# Substitutions in a minibinder against SarZ

The target is the HTH-type transcriptional regulator SarZ from Bacillota.

Target sequence: MQENITLAAEEIAMFCRLHMNVKKGLPIRSSEMGVLIYIQKQNEAVTPLMISNFFQIAKPSVTTMVNELIKKNYLTKMPSATDGRSYTVSITDKGQELVASTHYEYFKSIELLKEQMGVEDFDTFLRLIQNANEILKGAKNQ

Starting binder sequence: SLSIEEKLAAILAFLQAQIASLKARLEAVRASGEGSPEVERAIEEAIEDRQMAERGYERLLAQ

A model of the two together, with the target as the first chain:
């Protein structure tokens, strides 16, 4: 029992380290990706003020992020039709492609596990993790 | 196949795990005395970026 508990702790720590070791696969910051996804989801033209309000980020910081995304060709800038002193941004095809690839970078280690373990073993692994999570949630509420 | 909401929730969970790992690393570097101001600042900036992203994904998921 003592030996298995120690081994389990070591194996869980190793799994977390390996799983959390996501390769550098995205050319932009995590916050910048969030901004791209926000812009993509909007049905209307997006201003820096809208981004500032949504993300609770000071407008000068938003301007810096937007300028970097424009420089990398993930966004394009257009004068605002309703306010001549502001501008709107739109996501480019390159930006849309980058957003589409984001799920791959976050899921590729999980997909590798499913592929290499096989469907039956992966489903068992998932069920056991879900059971463990429920047990730990219950203890935390105690 | 995962819904868009399930994919966003998974990305959010992953960001939260990265933040926890970076915070633990920052604590270890500070405790060891072997860190430098540059290393600590780099870890702090990585945490701040992910916390900003975390808030954004939380709001996107809440829509």
């Amino acid at each position: 029992m003592q030996e298995n508990i120690t081994l389990a702790a070591e194996e869980i720590a190793m799994f977390c380290r390996l799983h959390m070791n996501v390769k550098k696969g995205l050319p932009i910051r995590s916050s910048e990706m969030g901004v791209l996804i926000y812009i993509q989801k909007q049905n209307e033209a997006v201003t820096p003020l809208m981004i500032s309000n949504f993300f609770q980020i000071a407008k000068p910081s938003v301007t810096t992020m937007v300028n970097e995304l424009i420089k990398k060709n993930y966004l394009t800038k257009m004068p605002s039709a309703t306010d001549g002193r502001s501008y709107t941004v739109s996501i480019t095809d390159k930006g849309q492609e980058l957003v589409a690839s984001t799920h791959y970078e976050y899921f590729k280690s999980i997909e590798l596990l499913k592929e290499q373990m096989g469907v039956e073993d992966f489903d068992t692994f998932l069920r056991l993790i879900q059971n463990a999570n429920e047990i730990l949630k219950g203890a935390k509420n105690q | 196949s995962l819904s868009i909401e399930e994919k966003l929730a998974a990305i959010l969970a992953f960001l939260q795990a990265q933040i926890a790992s970076l915070k633990a690393r920052l604590e270890a570097v500070r405790a060891s005395g072997e860190g430098s101001p540059e290393v600590e600042r780099a870890i702090e900036e990585a945490i701040e970026d992910r916390q900003m992203a975390e808030r954004g994904y939380e709001r996107l998921l809440a829509q």

Every structure and outcome here is computed, and nothing said about binding has been measured.

## Polar and packing contacts on the two helices

What happens with Asp49→Leu? On the binder's second helix, Asp49 forms a salt bridge with target Arg29 and hydrogen bonds to the Ser31 side chain and the backbone of Ser30 and Ser31.

The substitution is expected to hurt badly, and the starting design remains the parent sequence, on which the next mutant is built. No reliable binding arrangement is predicted. Leucine is close to aspartate in size, but its side chain can neither pair with a charge nor accept a hydrogen bond, so the likely cause is the loss of a polar anchor.

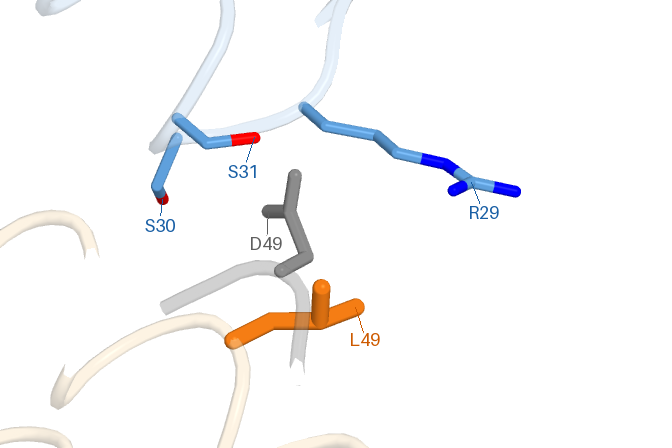
Asp49→Leu beside target Arg29, Ser30 and Ser31, with the old side chain gray, the new one orange and target residues blue. Each close-up shows one of several predicted models, with close polar atoms joined by dashes; the text counts only contacts that most of the models share.

How does Lys7→Pro fare, at a position on the binder's first helix that rests against target His103 and Phe107?

In silico the mutant is about level with the parent sequence, and it is not carried forward. Pro7 touches only His103, and binder Leu2 also loses Phe107. Proline usually disrupts a helix, but it may cost little this near the start of one.

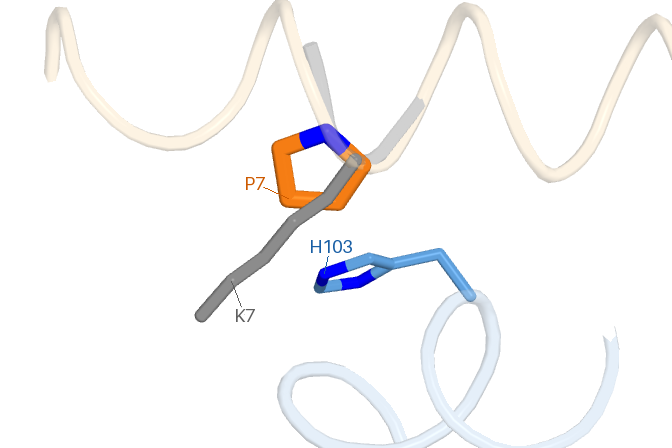
Lys7→Pro near target His103, with the old binder laid onto the new pose.

Binder Ser21, farther along the first helix, has no consistent contact with the target. What does Ser21→Phe do?

This mutant outperforms in silico and becomes the parent sequence. The ring lies against target Cys16 and Met20. Elsewhere, binder Leu8 gains target Ile37, binder Phe14 gains target Phe107, and binder Leu2 trades Phe107 for His103. The benefit probably comes from covering two sulfur-containing side chains, which are good partners for an aromatic ring and which the small serine leaves unused.

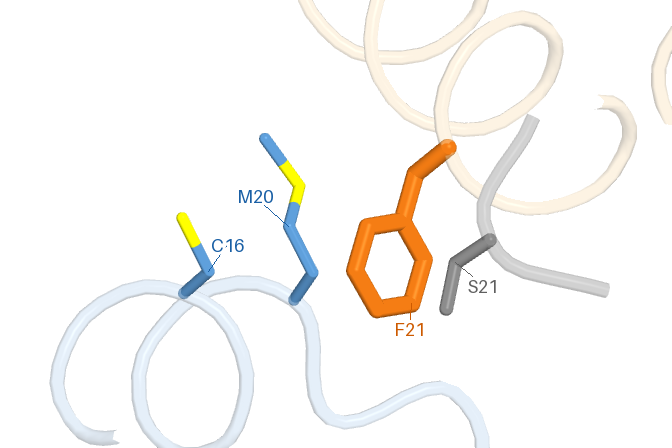
Ser21→Phe with target Cys16 and Met20.

What follows from Ala10→Tyr, where the binder's first helix sets a methyl group against target Phe107?

It is expected to hurt, so alanine stays. Tyrosine still meets Phe107 but finds no new partner, while binder Phe14 loses Phe107 and binder Phe21 loses target Met20. A larger side chain here may disturb the way the rest of the helix lies on the target.

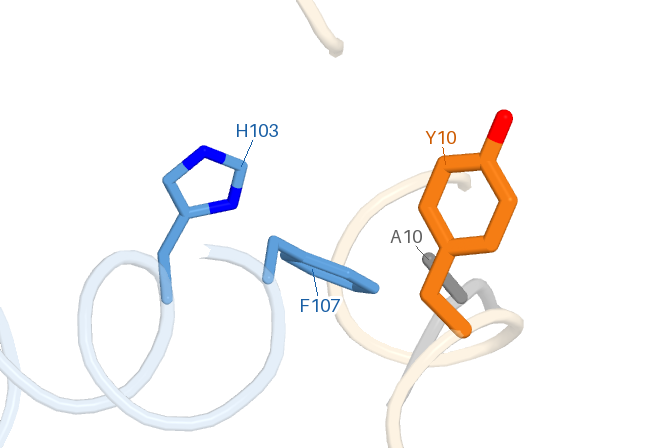
Ala10→Tyr with target His103 and Phe107.

Late in the second helix, binder Leu60 nestles among target Ile37, Tyr38, Lys41 and Phe54. How does Leu60→Lys compare?

The mutant underperforms the parent sequence in silico. Lys60 keeps Ile37 and adds a hydrogen bond to target Gln40, but gives up the other three partners, and several contacts shift elsewhere. One hydrogen bond seems a poor exchange for leucine's nonpolar packing, particularly when it brings a positive charge near target Lys41.

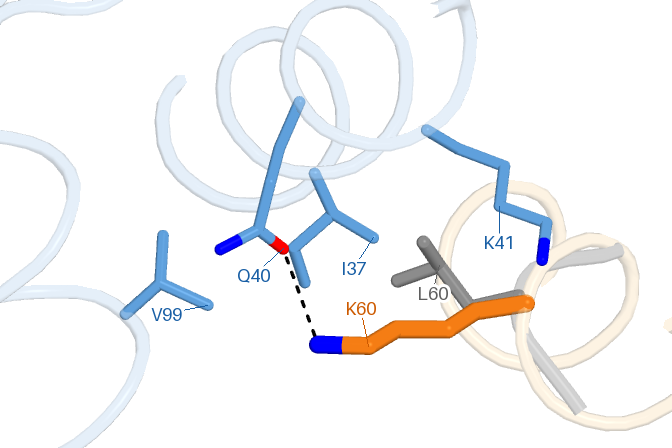
Leu60→Lys with target Ile37, Gln40, Lys41 and Val99, the old binder laid onto the new pose.

## Around target Ser30 and Ser31

What is the effect of Met52→Phe, given that this methionine on the binder's second helix touches target Ser31 and Ile57?

Phenylalanine is expected to hurt a great deal and is not kept. It retains both partners and adds target Phe55 and Met65, while binder Gln63 loses target Phe54. These contacts do not explain so large a drop. The broad, rigid ring may fit the space poorly, and touching more residues is no guarantee of a better design.

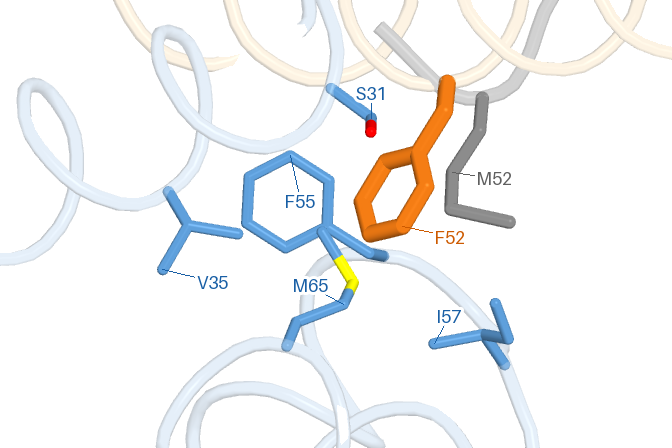
Met52→Phe among target Ser31, Val35, Phe55, Ile57 and Met65.

In the parent sequence, binder Asp49 lies against target Arg29 and hydrogen bonds to Ser30 and Ser31. What about Asp49→Phe?

This mutant underperforms by a wide margin in silico, and its placement on the target is too uncertain to assign contacts. Like leucine, phenylalanine has no polar group to offer the serines, which suggests that nonpolar bulk cannot stand in for those hydrogen bonds.

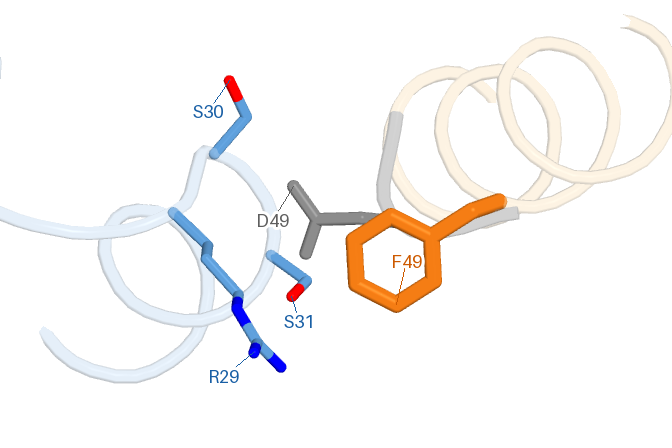
Asp49→Phe with target Arg29, Ser30 and Ser31.

How does the design respond to Leu15→Phe, at a first-helix position that only grazes target Ser30 and Tyr106?

The substitution is expected to hurt severely, so leucine remains. The ring makes fuller contact with both target residues, and the contacts alone do not account for the result. One possibility is that it crowds the region around Ser30, where the binder's second helix also docks.

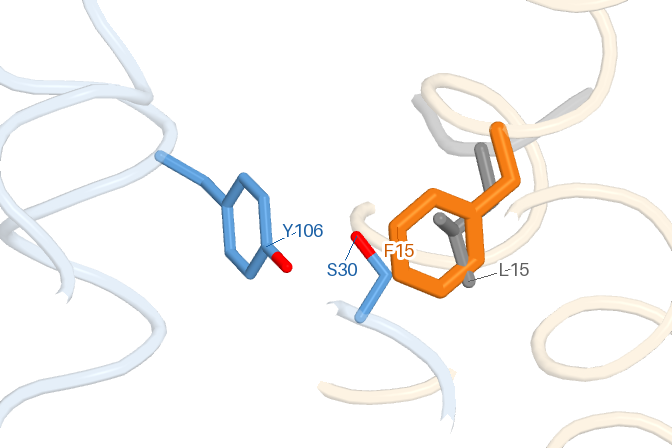
Leu15→Phe with target Ser30 and Tyr106.

## Near target Phe54, Arg29 and Phe107

Binder Arg59, on the second helix, leans on target Phe54 and hydrogen bonds to its backbone. What comes of reversing the charge with Arg59→Glu?

In silico it underperforms the parent sequence. Glu59 stays against Phe54 and forms a salt bridge with target Lys41, but the backbone hydrogen bond is gone. Binder Arg55 gains target Phe55, while the first helix loses contacts with target Met20, Ile37 and His103. The new charge pair apparently does not repay these losses.

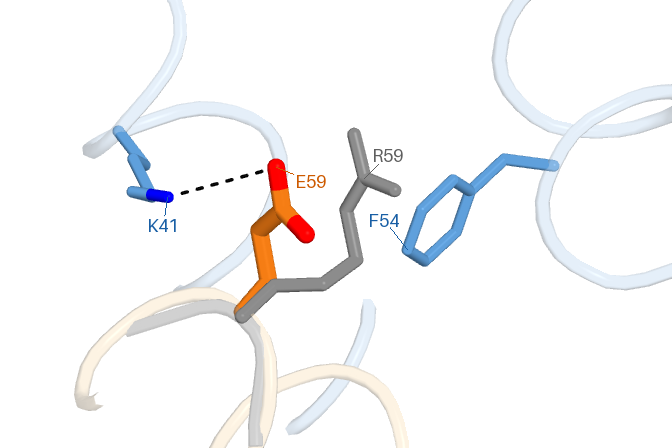
Arg59→Glu with target Lys41 and Phe54, the old binder laid onto the new pose.

What does Asp49→Tyr do in place of the binder aspartate that touches target Arg29 and hydrogen bonds to Ser30 and Ser31?

It is expected to hurt, though less than leucine or phenylalanine, and aspartate stays. Tyr49 contacts Arg29 and keeps hydrogen bonds to the side chain and backbone of Ser31, but not to Ser30. Binder Tyr57 gains bonds to the backbone of target Ser30 and Gly34, while binder Met52 and Ala53 lose their serine contacts. Tyrosine differs from phenylalanine only by a hydroxyl, so that group plausibly preserves part of the polar anchor.

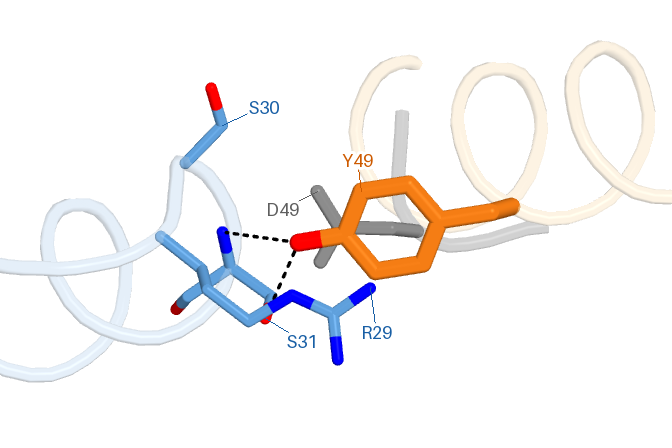
Asp49→Tyr with target Arg29, Ser30 and Ser31.

How does Ala10→Ile fare where the binder's alanine meets target Phe107?

The mutant underperforms in silico and is set aside. Ile10 touches the same ring, but binder Leu2, Leu8 and Phe14 lose target His103, Ile37 and Met20, respectively. Both an aromatic and a branched replacement cost contacts along the first helix, which suggests that a small residue lets it sit best.

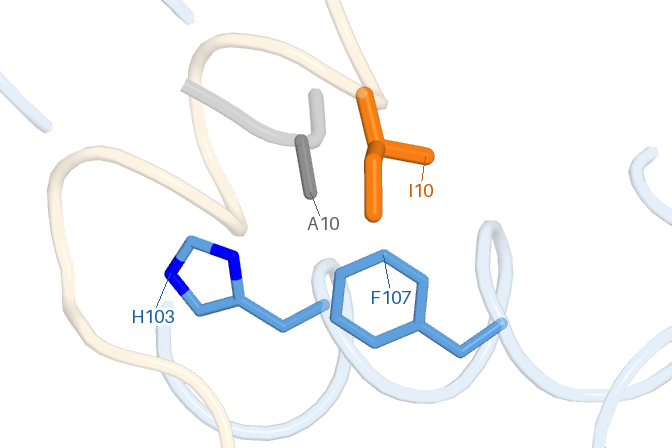
Ala10→Ile with target His103 and Phe107.

Binder Arg50, on the second helix, just brushes target Ser30. What happens with Arg50→His?

Histidine is expected to hurt, and the parent sequence is unchanged. His50 makes a new hydrogen bond to target Lys23, so the contacts offer no clear explanation. Arginine favors helices more than histidine does, and its value may lie in supporting the binder's own fold.

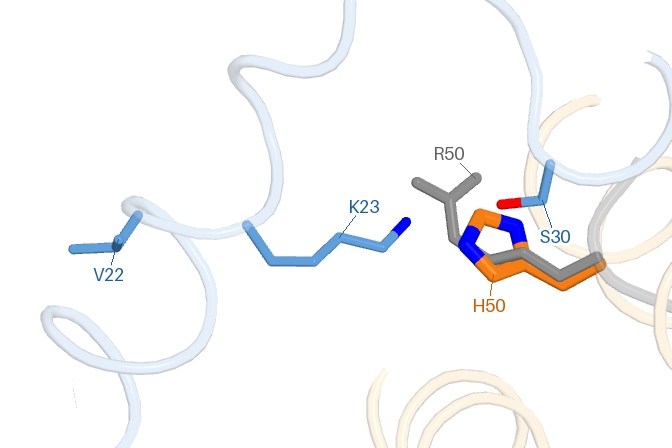
Arg50→His with target Val22, Lys23 and Ser30.

What results from Arg59→Asn, which shortens the binder side chain that lies along target Phe54 and bonds to its backbone?

This mutant greatly underperforms in silico, with no dependable bound structure, so arginine is retained. Asparagine can donate a hydrogen bond but may be too short to reach Phe54. That reading fits the milder loss with glutamate, which is longer and still touches that residue.

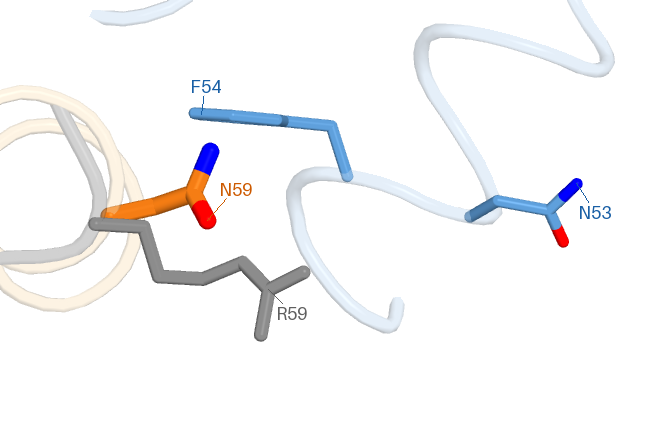
Arg59→Asn with target Asn53 and Phe54, the mutant laid onto the pose of the parent sequence.

## The edges of the interface

What does Ala62→Lys do at the end of the binder's second helix, where alanine has no lasting contact with the target?

The substitution is expected to hurt and is dropped. Lysine finds no steady partner either. Elsewhere, binder Asp49 regains its salt bridge with target Arg29, binder Leu2 moves from target His103 to Phe107, and binder Phe14 loses Phe107. These mixed, distant shifts leave the cause unclear.

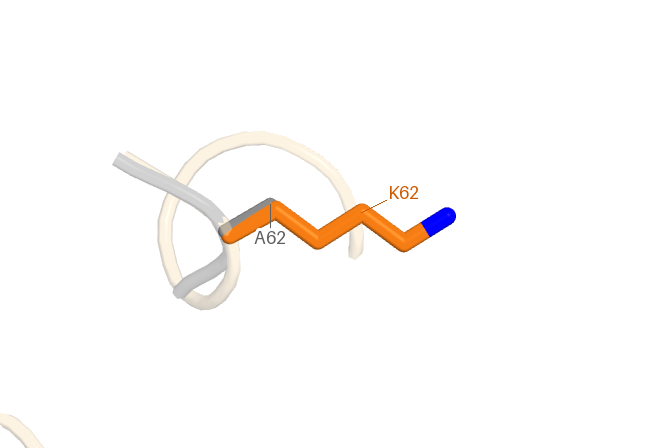
Ala62→Lys, with no target residue close enough to be drawn.

Binder Phe21 covers target Cys16 and Met20. How does Phe21→Met compare?

It underperforms the parent sequence in silico, so the ring stays. Met21 loses Cys16 and only skims target Met20, although binder Asp49 recovers its salt bridge and binder Arg59 gains target Gln56. Since serine and methionine each trail phenylalanine, this patch seems to need a broad surface as well as a nonpolar one.

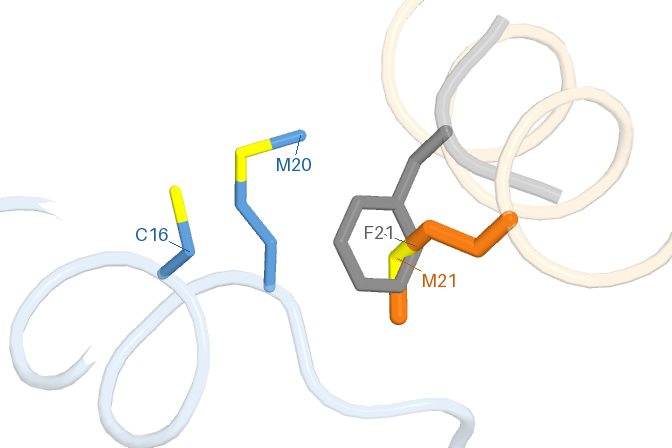
Phe21→Met with target Cys16 and Met20.

What about Ile4→Phe, near the start of the binder's first helix, where isoleucine makes no regular contact with the target?

It is expected to help, and Phe4 joins Phe21 in the parent sequence. The ring reaches target Ile37 and Lys41, while binder Leu60 lets go of Lys41. Binder Ile11 and Leu15 gain target His103 and Tyr106, respectively, and the Asp49 salt bridge returns. The ring probably secures this end of the helix by covering Ile37 and the hydrocarbon stem of Lys41.

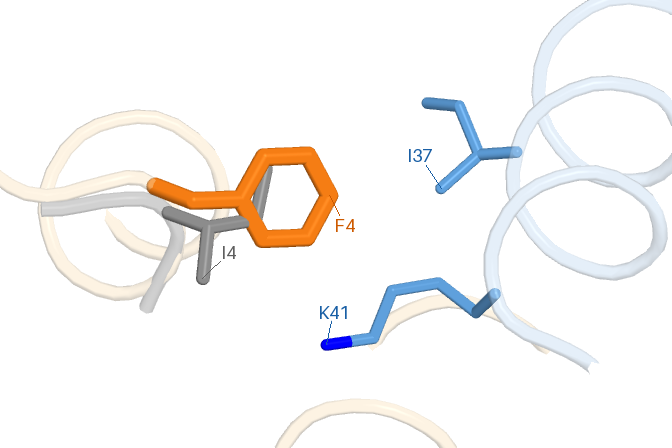
Ile4→Phe with target Ile37 and Lys41.

## The target stretch from Phe55 to Ile57

Binder Met52 still sits against target Ser31 and Ile57. What follows from Met52→Ile?

The mutant outperforms in silico and becomes the parent sequence. Ile52 keeps both partners and adds target Phe55. Binder Arg55 gains a hydrogen bond to the backbone of target Gln56, and binder Asp49 settles against Ser31, though binder Leu15 and Leu60 lose target Tyr106 and Ile37. Phenylalanine at this position also reaches Phe55, so that contact alone cannot be the explanation. More likely, isoleucine's compact shape fills the space without crowding it.

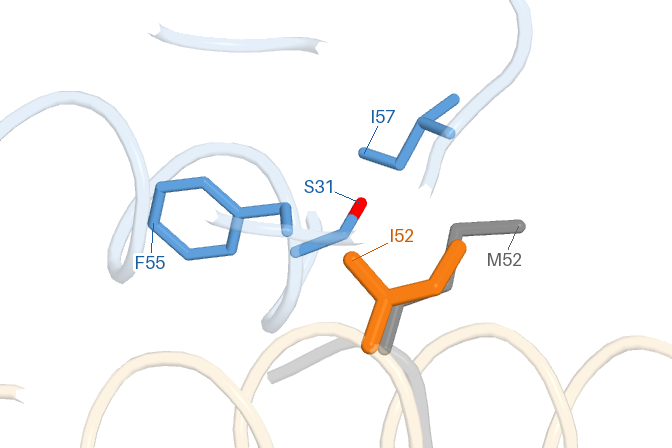
Met52→Ile with target Ser31, Phe55 and Ile57.

How does Arg55→Val fare, when this arginine on the binder's second helix hydrogen bonds to the backbone of target Phe55 and Gln56?

It is expected to make little difference, and the parent sequence keeps arginine. Valine loses the hydrogen bonds but rests against the same two residues. The packing may offset the lost bonds, or the position may contribute little either way.

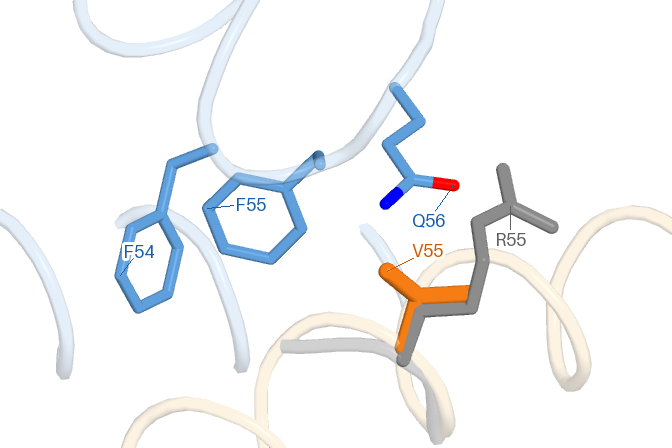
Arg55→Val with target Phe54, Phe55 and Gln56.

## The whole interface

The best design carries Ile4→Phe, Ser21→Phe and Met52→Ile, and it far outperforms the starting design in silico.

Its sequence: SLSFEEKLAAILAFLQAQIAFLKARLEAVRASGEGSPEVERAIEEAIEDRQIAERGYERLLAQ

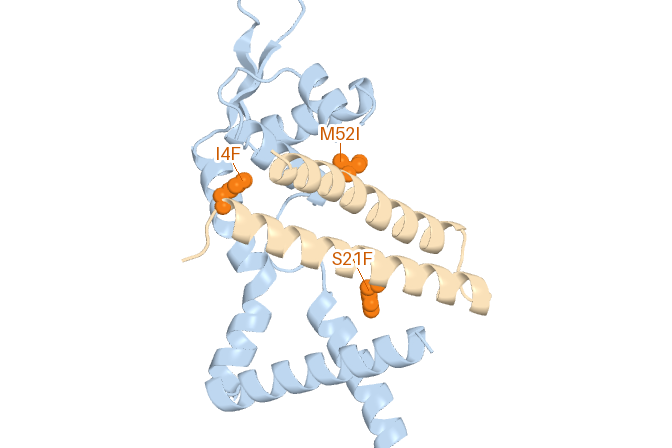
The whole final complex, with the target pale blue, the binder pale orange and the side chains that differ from the start as orange spheres.

The predictions favor a polar anchor with well-fitted nonpolar packing around it. The anchor is binder Asp49, which engages target Arg29, Ser30 and Ser31. Every replacement tried is expected to hurt, most of all those whose side chains cannot hydrogen bond. On the same helix, the predictions favor a compact isoleucine at position 52, a long arginine at 59 to reach the backbone of target Asn53 and Phe54, and a nonpolar leucine at 60 against target Tyr38 and Phe54.

On the binder's first helix, they favor phenylalanine at position 4, against target Ile37 and Lys41, and at 21, against target Met20, with a small alanine at 10 facing target Phe107. Binder Ile11, Phe14, Ala53 and Tyr57 also line the modelled interface, though no mutant tests them. Positions 7 and 55 each tolerate the one substitution tried.

The predictions argue against phenylalanine at binder positions 15 and 52, added bulk at 10, histidine at 50, shorter side chains at 59, and lysine at 60 or 62. Aromatic rings are expected to help where they reach unused nonpolar surface from the edge of the interface, and to hurt at the tested positions that already meet the target.